# Reading a minibinder interface, mutation by mutation

The target is a bacterial HTH merR-type domain-containing protein.

Target sequence: MAISGNPRMMAHDIARGLTNVTPASLKKYTPQDLKVLVNNLQIVLREIRGKQTPQGDLMALKQRNQHLQHINQAITIITNYAKKRKIQL

Starting binder: SIRDAILEYMEKLEQSQNQLKAVINYLAENSEPDDEAADRAIEQIFEKVQELQRQYDRLLSILRQ

Computed backbone of the complex, before any changes:
Amino acid sequence: MAISGNPRMMAHDIARGLTNVTPASLKKYTPQDLKVLVNNLQIVLREIRGKQTPQGDLMALKQRNQHLQHINQAITIITNYAKKRKIQL
Amino acid sequence: SIRDAILEYMEKLEQSQNQLKAVINYLAENSEPDDEAADRAIEQIFEKVQELQRQYDRLLSILRQ
Repeated sequence: MAISGNPRMMAHDIARGLTNVTPASLKKYTPQDLKVLVNNLQIVLREIRGKQTPQGDLMALKQRNQHLQHINQAITIITNYAKKRKIQL
Repeated sequence: SIRDAILEYMEKLEQSQNQLKAVINYLAENSEPDDEAADRAIEQIFEKVQELQRQYDRLLSILRQ
């Protein structure tokens, strides 16, 4: 959790696997914080999807897929957390 | 070869990470609100995934030299 949070930077850290989103960590977030975080995760997701990976660079392709997986997992955790608590995202 | 054995082990580390991430998703989707045992399990499983990623990265560094 970032103390002086930049939500775009947090979304990038999540993609890189440097920060985990868990139900426990989400308890301190307001509904507005959750909306902002999901929005930034979706922006970073689009950036990664639109980025071209050099042909034949298998390690770059694996890293790109890992980052996509980390973002999608974070979105899943946040959306289920909000659904269970009837928070509108 | 030693290189082939390391690559095979790295693939198993990836498979293990993916299986653990699937368990995280299952718990996140199916647990009750404020189920503290499920929350602790998710935290512990993320820690294990990070351990496996560190092992993977170490082996990758070895293969590069």

All structures and binding effects here, however plausible, are computed predictions rather than measurements.

## 1. A28Q

What happens when A28, in the binder's first helix, becomes glutamine? A28Q is predicted to strengthen binding and becomes the working design. Alanine rests against the target's I77, with its backbone hydrogen-bonded to K84. Glutamine keeps both contacts, reaches the target's P23 and N80, and hydrogen-bonds to N80 and the backbone of I77. Its length and amide tip probably let it use a site that alanine leaves partly empty.

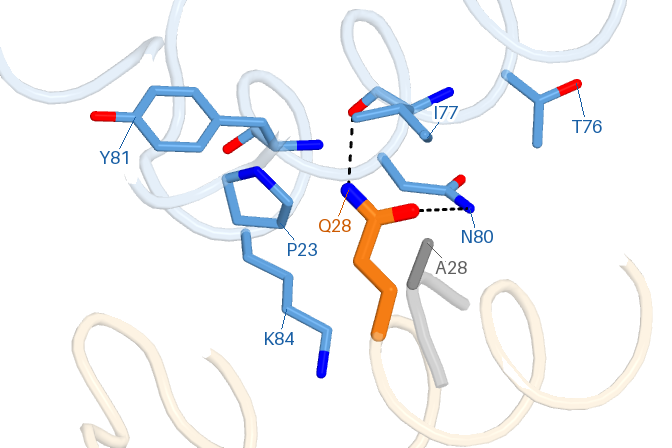
A28Q near the target's I77, N80 and K84, with the old side chain gray, the new one orange and target residues blue. Throughout, dashed lines are the polar contacts of just the one model drawn; the description keeps to bonds found in a majority of the models.

## 2. D34W

How does tryptophan fare in the loop between the binder's helices? D34W scores far below the working design and is dropped. Aspartate forms salt bridges with the target's K27 and R85, which a bulky, neutral ring cannot do. Losing them is a likely cause, but the variant's modelled placement is too uncertain to say what tryptophan touches.

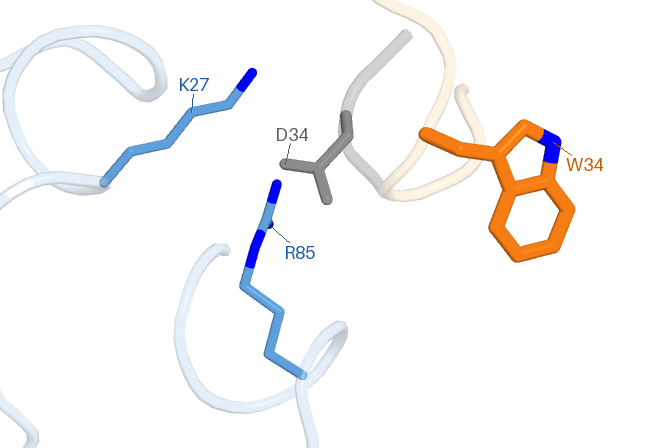
D34W with the target's K27 and R85.

## 3. D39E

What about lengthening an acid in the second helix? D39E is predicted to weaken binding, so aspartate stays. D39 pairs with the target's K27, while glutamate pairs with both K27 and R85. Elsewhere, the binder's Q53 and R64 lose contact with the target's H70 and M59, though new hydrogen bonds also appear. The contacts give no clear explanation, and an extra salt bridge evidently guarantees nothing.

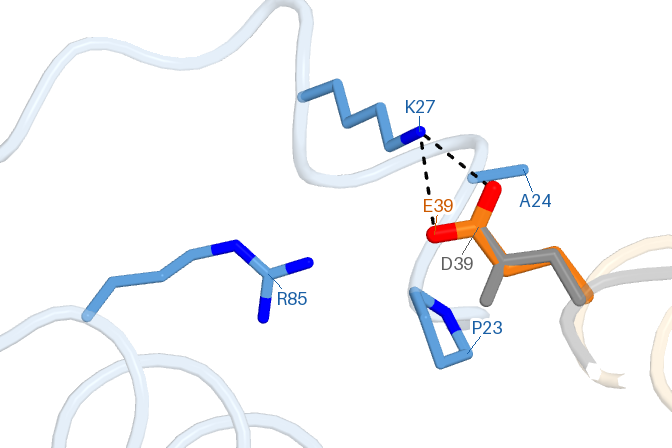
D39E with the target's P23, A24, K27 and R85.

## 4. E29V and R64K

What follows from valine late in the first helix and lysine at the end of the second? E29V with R64K scores below the working design and is set aside. Valine keeps the backbone hydrogen bond to the target's K84, but lysine gives up arginine's contact with M59 and only grazes Q63. The binder's L63 also leaves M59, and its N25 loses a hydrogen bond to the target's Q73. These losses may matter, but neither mutation can be blamed alone.

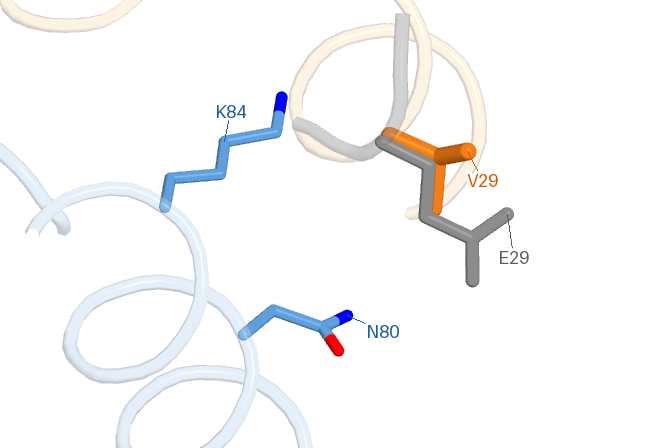
E29V with the target's N80 and K84.

## 5. E11R

Does reversing a charge in the first helix matter? Predicted binding weakens with E11R, and glutamate is retained. Neither side chain holds a steady target contact in this comparison, so direct contacts do not explain the result. Arginine may be less welcome near the target's positive K62.

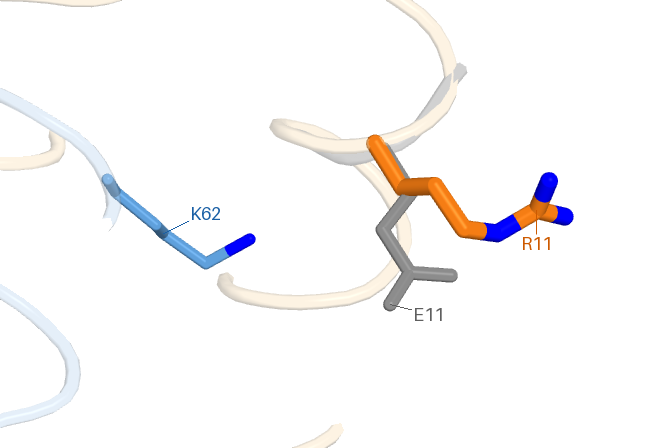
E11R with the target's K62.

## 6. Q28L and R64Q

Suppose position 28 takes leucine while position 64 takes glutamine? Q28L with R64Q scores far below the working design and is discarded. Leucine still lies against the target's I77 and N80, but it loses P23 and cannot make glutamine's side-chain hydrogen bonds. Q64, meanwhile, lets go of the target's M59. The result fits a preference for an amide at position 28, although the second mutation may share the cost.

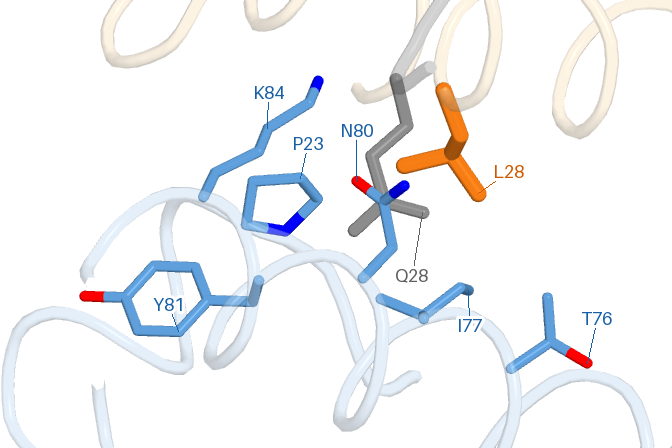
Q28L with the target's P23, I77, N80 and K84.

## 7. L7I and E43L

How do isoleucine in the first helix and leucine in the second fare together? L7I with E43L is predicted to weaken binding greatly, and neither is kept. L7 only brushes the target's L58, M59 and K62, and isoleucine has no lasting contact. L43 still sits against the target's T22 and A24 but lacks glutamate's hydrogen bond to T22. That bond is a plausible loss, though L7I could also contribute.

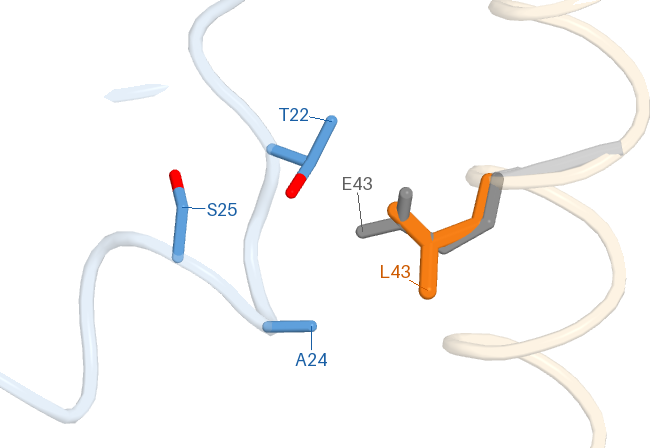
E43L with the target's T22, A24 and S25.

## 8. L60M and L63A

What if two leucines late in the second helix become methionine and alanine? L60M with L63A scores above the working design, and both mutations carry forward. Both positions remain against the target's M59, and methionine also reaches Q63. Elsewhere, the binder's L7 and P33 gain contact with the target's L58 and R85. A flexible chain beside a smaller neighbor may fit around M59 more comfortably, but the credit belongs to the pair.

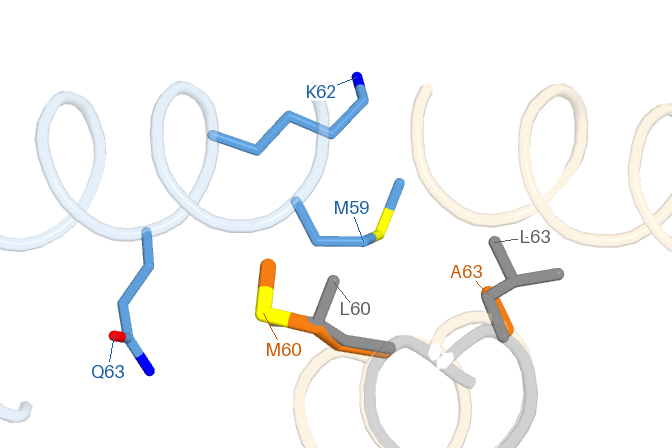
L60M and L63A with the target's M59, K62 and Q63.

## 9. E43T

What does threonine do at position 43? E43T is predicted to weaken binding, so glutamate remains. Threonine loses the hydrogen bond to the target's T22 and only skims T22 and A24. Leucine lacked that bond too, which suggests that this position needs both reach and a hydrogen-bonding tip.

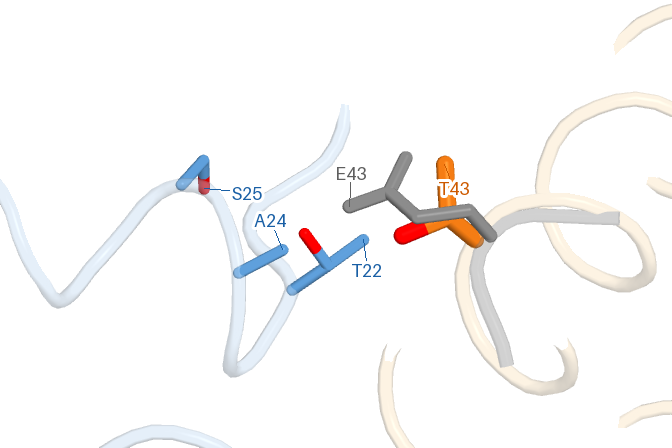
E43T with the target's T22, A24 and S25.

## 10. R3K and E29H

What comes of lysine and histidine at opposite ends of the first helix? R3K with E29H scores level with the working design and is not adopted. R3 has only a faint contact with the target's M59, and lysine has no steady one. Histidine preserves the backbone hydrogen bond to the target's K84. Contacts come and go elsewhere, but neither original side chain appears essential.

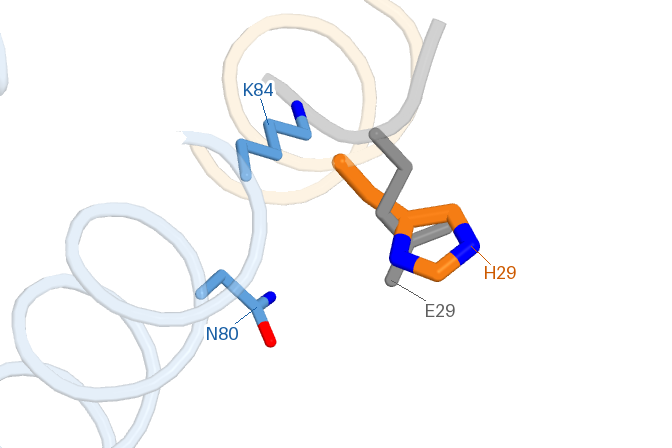
E29H with the target's N80 and K84.

## 11. K48R

Does exchanging one positive side chain for another in the second helix matter? K48R leaves predicted binding about the same, and lysine stays. Neither residue engages the target steadily, so there is probably little to gain or lose here.

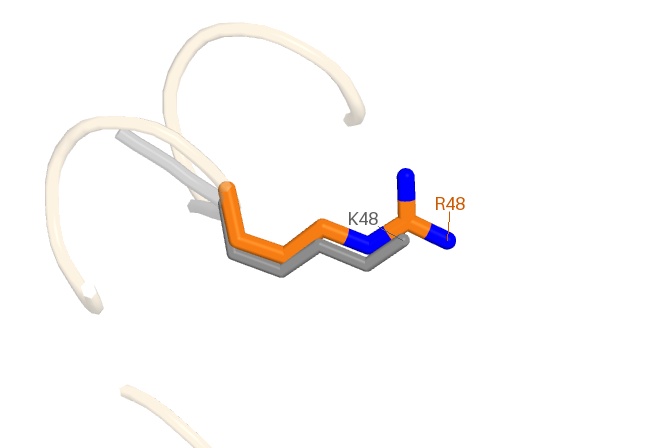
K48R, with no target residue close enough to be drawn.

## 12. E29Q

What if position 29 loses its charge but keeps its size? E29Q scores alongside the working design, which stands. Glutamine makes the same hydrogen bond to the target's K84. That bond comes from the binder's backbone, which probably explains why the charge is dispensable.

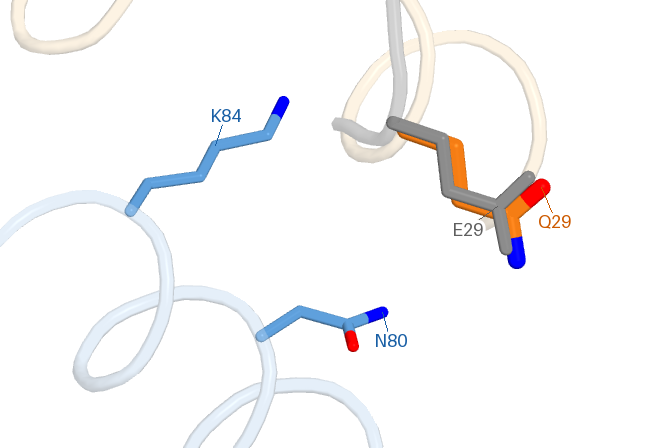
E29Q with the target's N80 and K84.

## 13. Y56F

What is the effect of removing a tyrosine hydroxyl in the second helix? Predicted binding is essentially unchanged by Y56F, and tyrosine is kept. Both rings lie against the target's Q66, suggesting that the ring supplies the useful contact and the hydroxyl adds little.

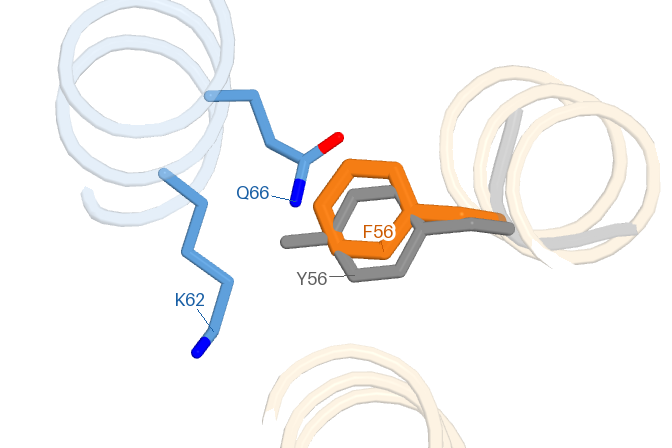
Y56F with the target's K62 and Q66.

## 14. K21R

How does arginine compare with lysine midway along the first helix? K21R is predicted to strengthen binding and joins the working design. Lysine hydrogen-bonds to the target's Q69 and rests against Q69 and Q73. Arginine instead lies along H70 and Q73, bonding to Q73 through both side chain and backbone. The binder's E14 also gains a salt bridge to the target's K62, and its Q17 a hydrogen bond to H70. With the charge unchanged, arginine's broad, flat tip probably suits this polar surface better.

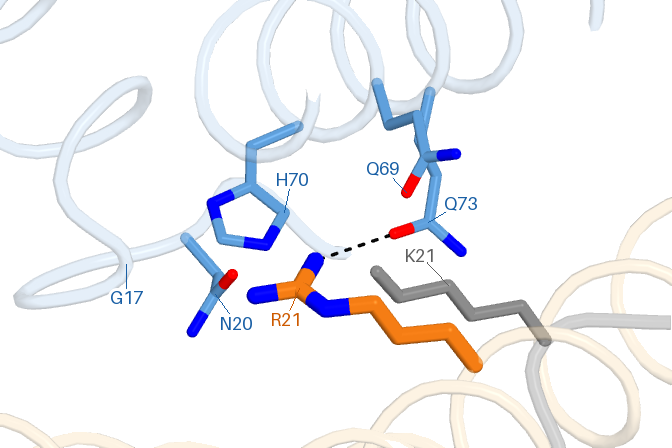
K21R with the target's Q69, H70 and Q73.

## 15. M10Q

What happens when a first-helix methionine turns polar? M10Q scores below the working design and is left behind. Methionine lightly touches the target's M59, and glutamine lightly touches M59 and K62. The binder's E14 and Q17 lose hydrogen bonds to the target's Q66 and H70, while others form. A nonpolar side chain may help seat this helix, but the contacts do not settle the cause.

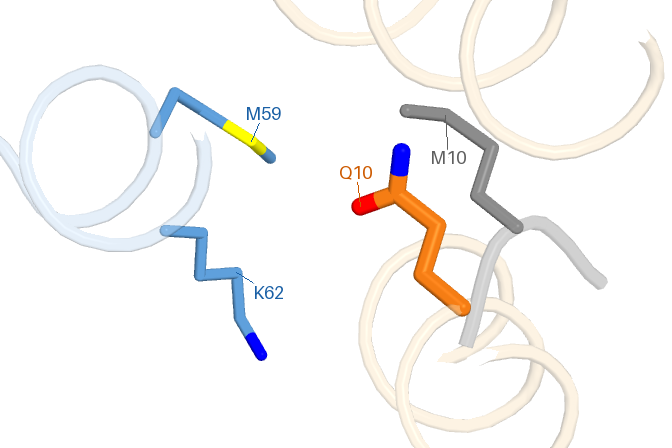
M10Q with the target's M59 and K62.

## 16. Q50N

And a shorter amide in the second helix? Q50N makes little difference to predicted binding, so glutamine stays. Q50 hovers at the edge of the target's loop from G17 to N20, whereas asparagine hydrogen-bonds to N20. Losses elsewhere, including the binder's I42 against the target's T22, may offset that bond.

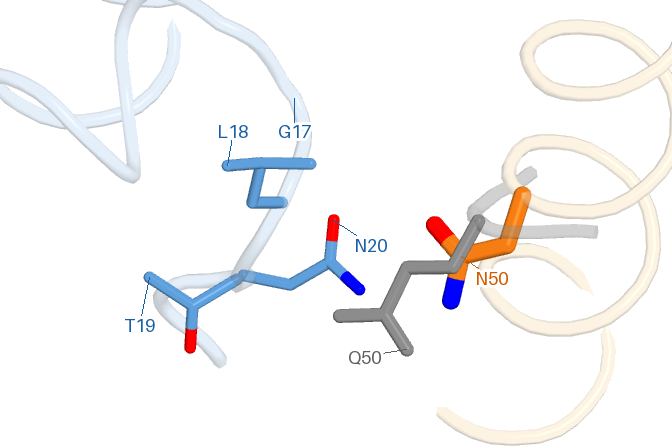
Q50N with the target's G17, L18, T19 and N20.

## 17. E29K

What does a positive charge do at position 29? E29K scores about even with the working design and is not carried forward. Glutamate here only grazes the target's N80 and K84, and lysine bonds to K84 through its backbone. Again, side-chain charge seems to count for little at this position.

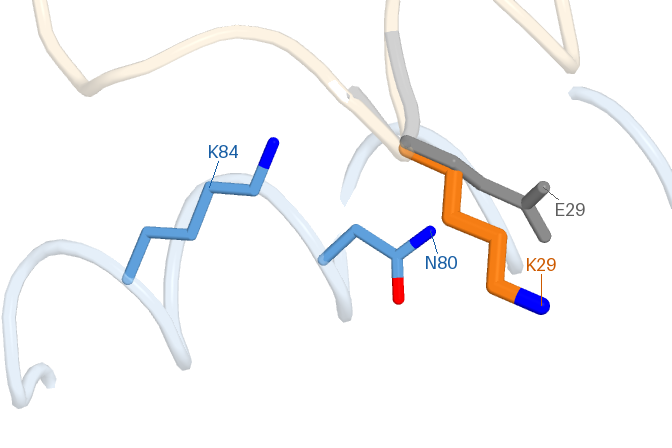
E29K with the target's N80 and K84.

## What the predictions favor

Where does this leave the binder? The best design combines K21R, A28Q, L60M and L63A. It scores far above the start, and its interface is modelled with confidence.

Final binder: SIRDAILEYMEKLEQSQNQLRAVINYLQENSEPDDEAADRAIEQIFEKVQELQRQYDRLMSIARQ

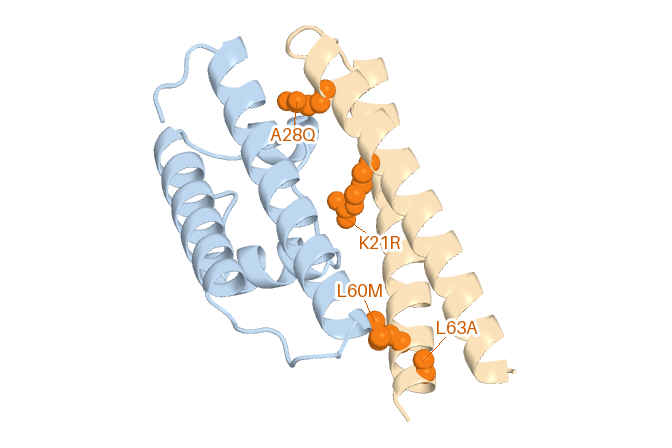
The final complex, with the target pale blue, the binder pale orange and side chains that differ from the start as orange spheres.

Along the binder's first helix, the predictions favor long, hydrogen-bonding side chains: arginine at 21 against the target's H70 and Q73, and glutamine at 28 against I77 and N80. Acids suit the target's basic patches. In the final model, the binder's E11 and E14 pair with K62, its D34 with K27 and R85, and its D39 with K27.

On the second helix, the predictions favor glutamate at 43 to reach the target's T22, and methionine at 60 with alanine at 63 near M59. The binder's I42 and F46, never varied, supply nonpolar contact around T22. Either tyrosine or phenylalanine serves at 56, position 48 accepts lysine or arginine, and position 29 tolerates several polar residues.

The predictions argue against tryptophan at 34, a longer acid at 39, threonine at 43, arginine at 11 and glutamine at 10. Leucine at 28 or 43 also looks risky, though each was tried only alongside another mutation. Above all, avoid giving up a well-placed polar contact for hydrophobic bulk.